Biochemist: The target is Phi 11 orf35, from Staphylococcus aureus: MPEIIGIVKVDFTDLEDNRHVYMKGHVYPRKGYDPTDERIKALASVENKRNEQMIYIVNDKLTKKNLSK

The starting antibody Fv, numbered sequentially along each chain, is: VH: QVQLQESGPGLVKPSETLSLTCTVSGGSISSIFNYWGWIRQPPGKGLEWIGSINFFGITFYNPSLKSRVTISVDTSKNQFSLKMNSMTAADTAVYYCARIEAIFSSGTTAPSILYLDYWGQGTLVTVSS VL: QSALTQPPSVSGAPGQRVAISCTGSSANIVGSGPRHWYQQLPRTAPKLLIYGNNKRPSGVPDRFSGSQSGTSASLVITGLQPEDEADYFCQSHDGRTLVLVFGTGTKVTVL

The predicted pose of the binder on its target:
Amino acid sequence: MPEIIGIVKVDFTDLEDNRHVYMKGHVYPRKGYDPTDERIKALASVENKRNEQMIYIVNDKLTKKNLSK
Amino acid sequence: QVQLQESGPGLVKPSETLSLTCTVSGGSISSIFNYWGWIRQPPGKGLEWIGSINFFGITFYNPSLKSRVTISVDTSKNQFSLKMNSMTAADTAVYYCARIEAIFSSGTTAPSILYLDYWGQGTLVTVSS
Amino acid sequence: QSALTQPPSVSGAPGQRVAISCTGSSANIVGSGPRHWYQQLPRTAPKLLIYGNNKRPSGVPDRFSGSQSGTSASLVITGLQPEDEADYFCQSHDGRTLVLVFGTGTKVTVL
């Protein structure tokens, strides 16, 4: 099961993820990116360079019911 | 079984604000795999998606309506709501609430599938002076 | 603004096969997305009929089927019954913005 850390609240370009564009409503992180705990905390709070919360942290894993294949 | 029920006034005067609430029973509104949507249907016409919200409060709106629509969620009441400003006769329609199920493809960040698996019965809103 | 076009009506006799197209533009990402289908019986709310192009939820008869190729999708009803007389809508979404779009709708008449 892929691990989801967050749901994107607002569109942002992630300079720490090779300028990947995360769009509102998408999951964070994308496959193949392993963010630091410090990065996750910054994105989930307003205490970052944008002064804006960019993701909501989730503890749930996707189930196979919600994954197409 | 999840059930959805619309509530609110059936008659709205021109230029006033429509306010509707959808009450969800038989399941929790708090799920990352669901969005909660509003859809309308003018008499004898097709379906128009108005907007959606998840339980965090992230909203998505039909671009043609976005300037006058606000959708909100109250997880403690298991409800979500629609406000639509500046109503006109063209806004007379049956208004539905619905649950949207999200399915993700392996290796993507976006939901590959978004569909409406449960619908409310609908409430007619007439805009008349 | 619908990017998904359906014929306004189709008809068939009981027992016949009818097909409802749902065509998107190749210039619009919605047009390439998977299709979901809803049946709306007279004076009732829509009901999910098919999702993910070809999946039937529990309780939907196997005479309803769907398919997609490129920007064209189809709902097929075989063994047409009088109770299938209804409006049918396709739906998809924009995979980037998550905006939902319904098709223009098709009335099925059973002769």

Structural biologist: All structures and binding effects here are predicted, not measured.

Biochemist: The first mutant is VH Ser106Arg/VL Arg96Asp. VH Ser106 has no stable contact, while VL Arg96 rests on target Met23 and hydrogen-bonds through its backbone to His26. Is the pair likely to hurt binding?

Structural biologist: No, predicted binding stays about the same, so the starting design remains the reference. VL Asp96 keeps both contacts, suggesting that neither needs a positive charge. VH Arg106 only grazes target Met1, Pro2 and Ser68.

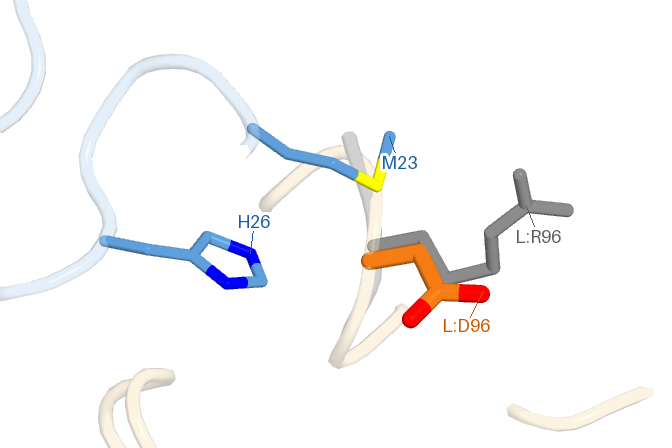
VL Arg96Asp beside target Met23 and His26, with the old side chain gray, the new one orange and the target blue. These views use one predicted model apiece and draw its polar contacts as dashes; only those that persist from model to model count as bonds in the text.

Biochemist: VH Phe56 lies against target Tyr56, and VH Ile58 against target Lys9, Lys24 and Tyr56. Would VH Phe56Val/Ile58Phe strengthen the grip?

Structural biologist: No, the modelled grip is far weaker, with no reliable placement on the target. Lost aromatic packing at VH 56 or crowding at VH 58 could be responsible.

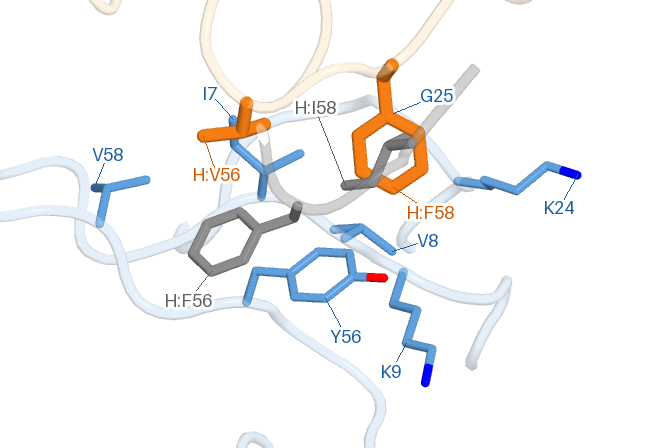
VH Phe56Val/Ile58Phe near target Lys9, Lys24 and Tyr56.

Biochemist: What does VH Ile58Met alone, at that same patch, do to affinity?

Structural biologist: It leaves predicted affinity about level. Methionine keeps those contacts and adds target Ile7, while VH Phe33 meets target Met1. A flexible, nonpolar chain seems to fit, but the extra contacts bring no evident gain.

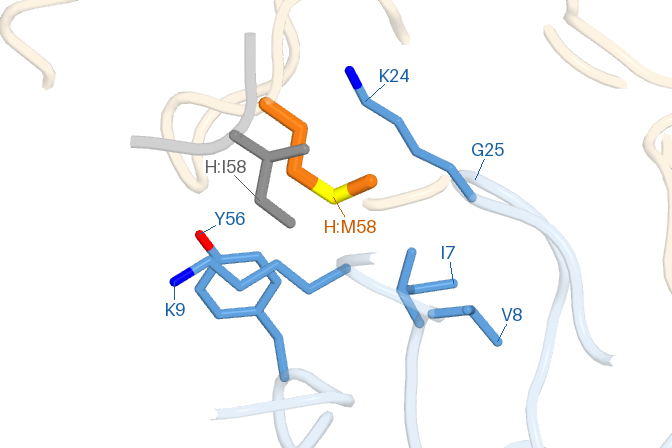
VH Ile58Met near target Ile7, Lys9, Lys24 and Tyr56.

Biochemist: VH Phe104 touches target Val27. VH Thr109 nestles against target His26, Val27 and Arg30, hydrogen-bonding to His26 and pairing backbones with Val27. What's the effect of VH Phe104Ser/Thr109Ile?

Structural biologist: Negative, by prediction, and the binding geometry is uncertain. Removing an aromatic ring or a hydrogen-bonding hydroxyl could each matter.

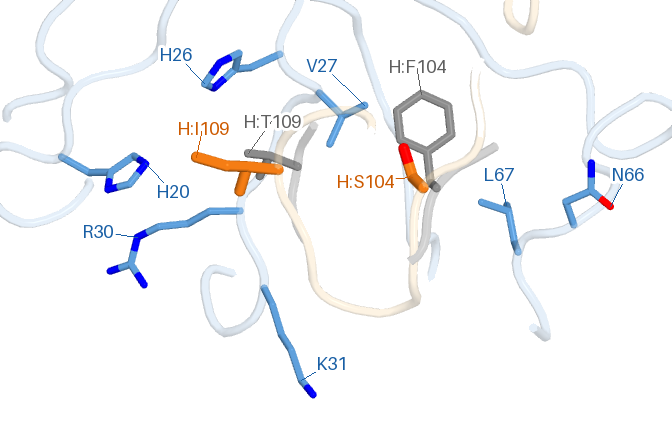
VH Phe104Ser/Thr109Ile near target His26, Val27 and Arg30.

Biochemist: Is changing just that threonine, with VH Thr109Leu, likely to hurt?

Structural biologist: Yes, it is predicted to hurt, and no dependable complex emerges. Leucine lacks the hydroxyl and may be too bulky where the two backbones meet.

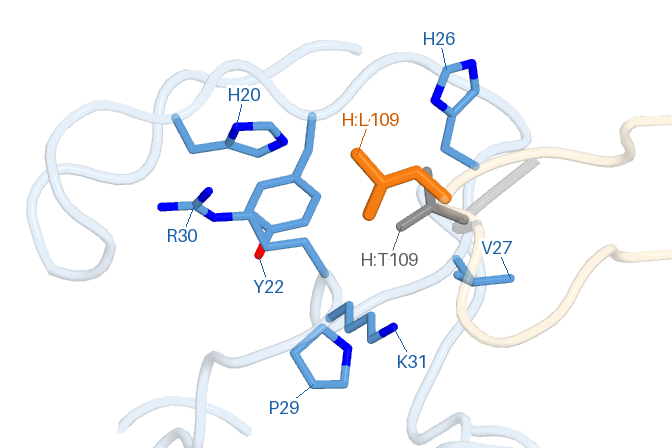
VH Thr109Leu near target His26, Val27 and Arg30.

Biochemist: VH Phe56Ala/Ile103Val replaces the ring on target Tyr56 and an isoleucine with no consistent contact. Would that tighten binding?

Structural biologist: No, computed binding is much weaker, and the contacts can't be assigned. Both mutants lacking VH Phe56 fare badly, which suggests the ring matters, though neither isolates it.

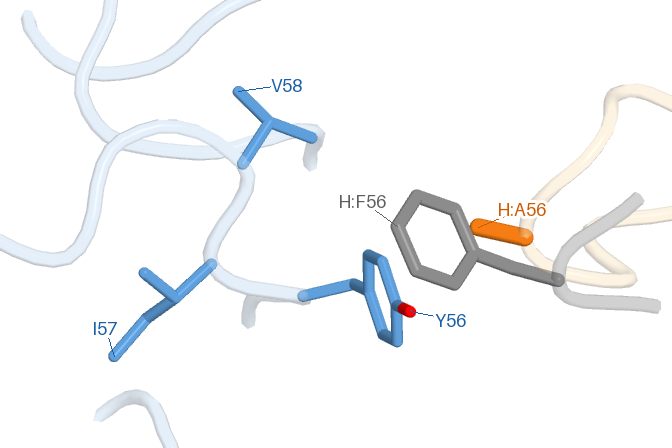
VH Phe56Ala near target Tyr56, Ile57 and Val58.

Biochemist: Back at the isoleucine touching target Lys9, Lys24 and Tyr56, what does VH Ile58His do to affinity?

Structural biologist: It sharply reduces predicted affinity, leaving no trustworthy arrangement. A rigid, polar ring probably packs poorly against the tyrosine and the lysines' hydrocarbon stems.

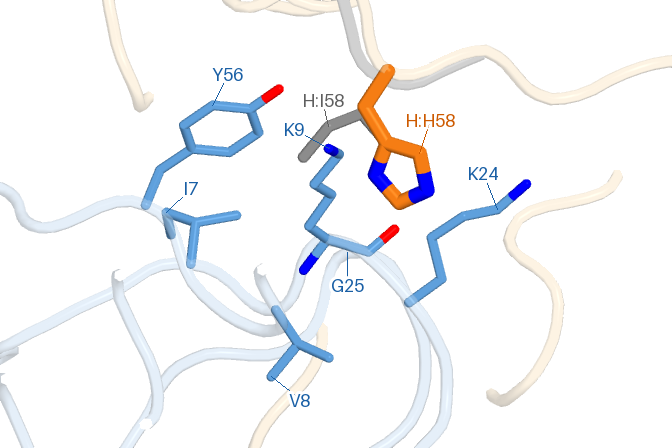
VH Ile58His, laid onto the reference pose, near target Lys9, Lys24 and Tyr56.

Biochemist: VH Tyr35 hydrogen-bonds to the backbone of target Gly25. What's the effect of VH Tyr35Lys?

Structural biologist: Negative in the model, with the docking unresolved. Lysine can donate a hydrogen bond too, but may lack the ring's shape and rigidity for positioning it.

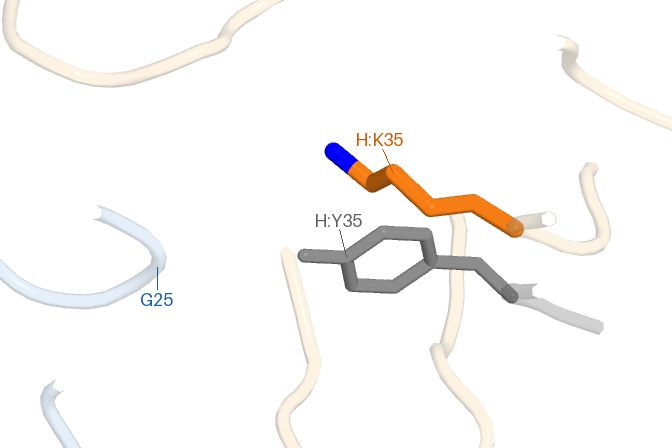
VH Tyr35Lys near target Gly25.

Biochemist: VH Phe33 just brushes target Thr63, and VH Ile58 meets the lysines and tyrosine. Is VH Phe33Thr/Ile58Arg likely to hurt?

Structural biologist: Yes, the predicted loss is large, and no pose is convincing. Arginine beside target Lys9 and Lys24 could be repelled, although losing the VH Phe33 ring may contribute.

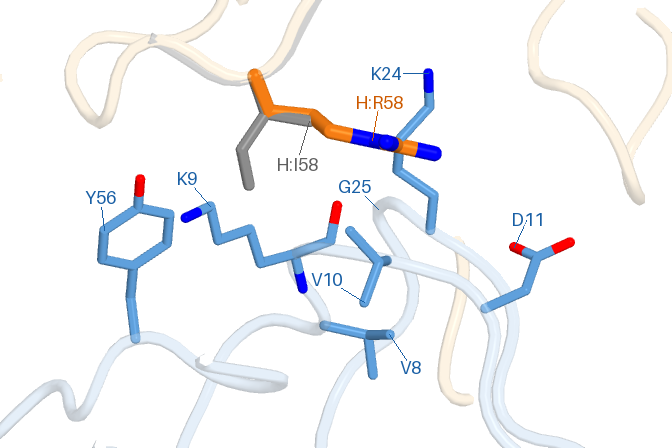
VH Ile58Arg, laid onto the reference pose, near target Lys9, Lys24 and Tyr56.

Biochemist: VH Glu101 forms a salt bridge with target Lys65, and VH Thr109 bonds to target His26 and Val27. Would VH Glu101Leu/Thr109Val strengthen the grip?

Structural biologist: No, predicted binding stays roughly where it is. VH Val109 keeps the packing and backbone pairing without the His26 bond, so threonine's compact shape may matter more than its hydroxyl. VH Leu101 loses the salt bridge and only skims target Lys69. The pose shifts, VH Phe33 gains target Ile4, and VH Tyr35 loses its bond to target Gly25.

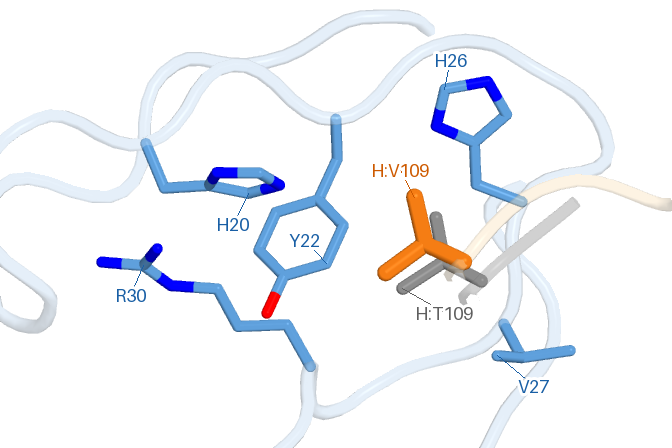
VH Thr109Val near target His26, Val27 and Arg30.

Biochemist: Still on the starting design, VH Ile58 contacts target Lys9, Lys24 and Tyr56, while VH Ile103 has no regular partner. What does VH Ile58Leu/Ile103Glu do to affinity?

Structural biologist: It raises predicted affinity, and this mutant becomes the reference. VH Leu58 touches the same residues and VH Glu103 makes no lasting contact, so the contacts don't explain the gain.

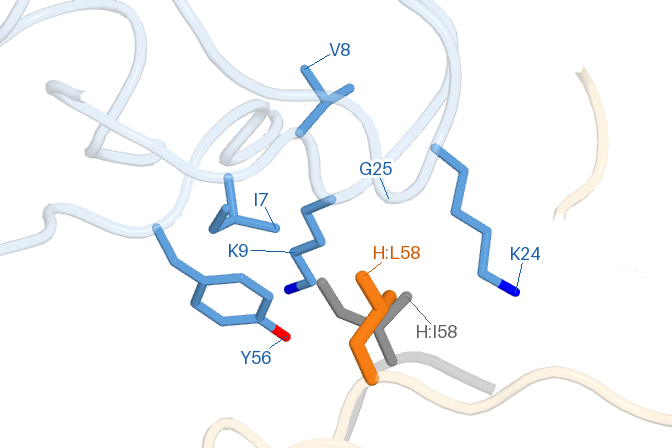
VH Ile58Leu near target Lys9, Lys24 and Tyr56.

Biochemist: What's the effect of reverting that leucine with VH Leu58Ile, keeping VH Glu103?

Structural biologist: About neutral, as computed, so the reference keeps leucine. Isoleucine contacts target Lys24 and Tyr56 but not Lys9. This points to VH Glu103 as the source of the previous gain, perhaps through longer-range attraction to the target's lysines.

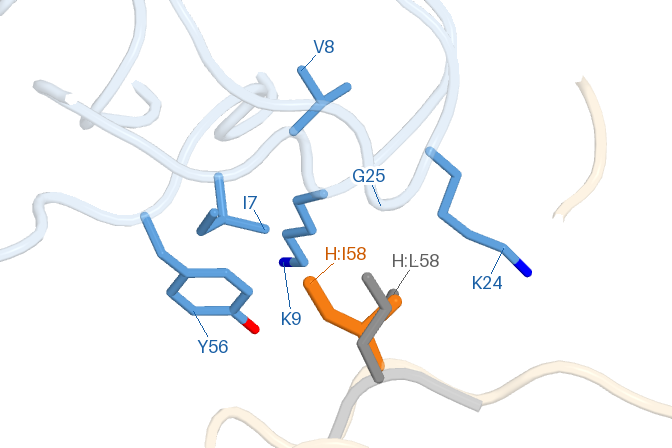
VH Leu58Ile near target Lys9, Lys24 and Tyr56.

Biochemist: VH Phe104 now leans on target Pro2 and Val27. Is VH Phe104Tyr likely to hurt?

Structural biologist: No, it is predicted to help, and it joins the reference. Tyrosine keeps Val27 and makes backbone-to-backbone hydrogen bonds with target Asn66 and Ser68. As the pose shifts, VH Phe55 reaches target Tyr56 and the VH Ala110 backbone bonds to target His26, while VH Leu58 leaves target Tyr56 and VH Phe60 leaves target Gly25. The new bonds don't use the added hydroxyl, so the benefit may come from repositioning.

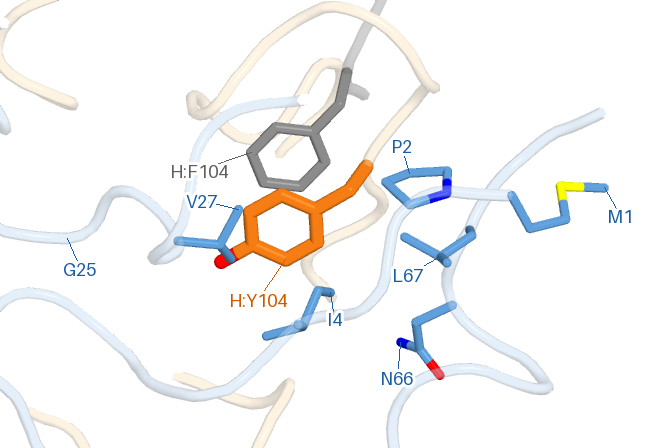
VH Phe104Tyr near target Pro2, Val27 and Asn66.

Biochemist: In this reference, VH Phe33 sits against target Leu62 and Asn66. Would VH Phe33Tyr strengthen the grip?

Structural biologist: No, it weakens the modelled grip. The tyrosine holds no steady contact, and the new VH Phe55 packing and VH Ala110 bond disappear. A hydroxyl may be hard to accommodate beside target Leu62.

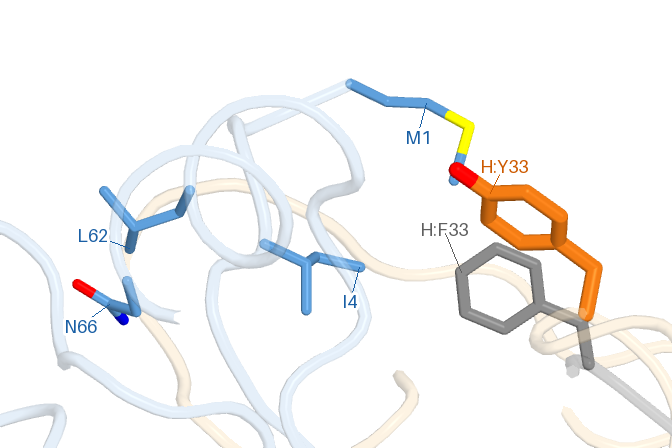
VH Phe33Tyr near target Leu62 and Asn66.

Biochemist: VH Asn54 has no persistent contact, and VH Glu101 now hydrogen-bonds to target Asn66. What's the effect of VH Asn54Leu/Glu101Leu?

Structural biologist: Positive, by prediction, so both are kept. VH Leu54 only grazes target Ile7, and VH Leu101 has no firm contact. Elsewhere, VH Ile32 gains target Ile7, VH Phe60 regains target Gly25, and VH Tyr104 reaches target Ile4. The leucines may help their neighbours settle, but neither can be credited alone.

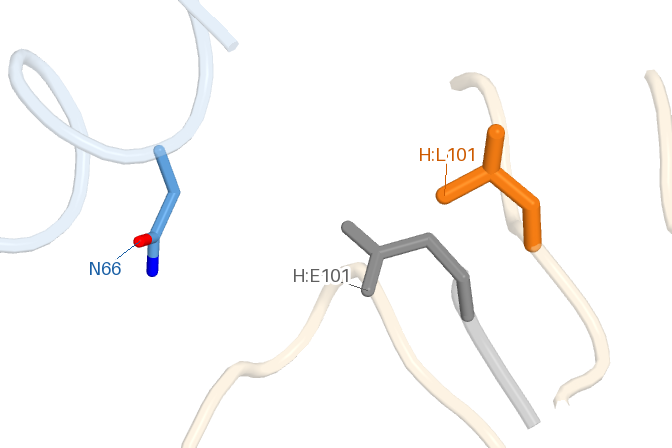
VH Glu101Leu near target Asn66.

Biochemist: Which design is best overall?

Structural biologist: The one carrying VH Asn54Leu/Ile58Leu/Glu101Leu/Ile103Glu/Phe104Tyr. It is predicted to bind far better than the start, with moderate confidence in its interface: VH: QVQLQESGPGLVKPSETLSLTCTVSGGSISSIFNYWGWIRQPPGKGLEWIGSILFFGLTFYNPSLKSRVTISVDTSKNQFSLKMNSMTAADTAVYYCARILAEYSSGTTAPSILYLDYWGQGTLVTVSS VL: QSALTQPPSVSGAPGQRVAISCTGSSANIVGSGPRHWYQQLPRTAPKLLIYGNNKRPSGVPDRFSGSQSGTSASLVITGLQPEDEADYFCQSHDGRTLVLVFGTGTKVTVL

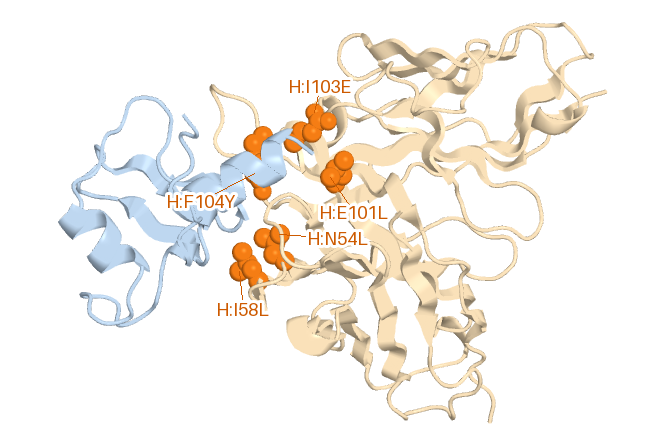
The final complex, with the target pale blue, the binder pale orange and side chains differing from the start as orange spheres.

Biochemist: So what does this target want from a binder?

Structural biologist: The predictions favor hydrogen bonds and close packing along target Met23 to Val27. The backbones of VH Thr59, Thr109 and Ala110 and VL Gly95 and Arg96 supply bonds, while VH Phe60, VH Tyr104 and VL Leu98 add packing. Nearby, nonpolar VH Ile32, Phe55 and Phe56 cover the patch of target Ile7, Tyr56 and Val58, and VH Phe33 meets target Asn66 and Leu67.

Within VH, they favor a nonpolar, nonaromatic chain at 58, a compact residue at 109, tyrosine at 104, probably glutamate at 103, and leucines at 54 and 101 together. They disfavor histidine at 58, leucine at 109, lysine at 35 and tyrosine at 33. With less certainty, because the mutations come in pairs, they also argue against phenylalanine or arginine at 58, isoleucine at 109, and removing the rings at 56 or 104.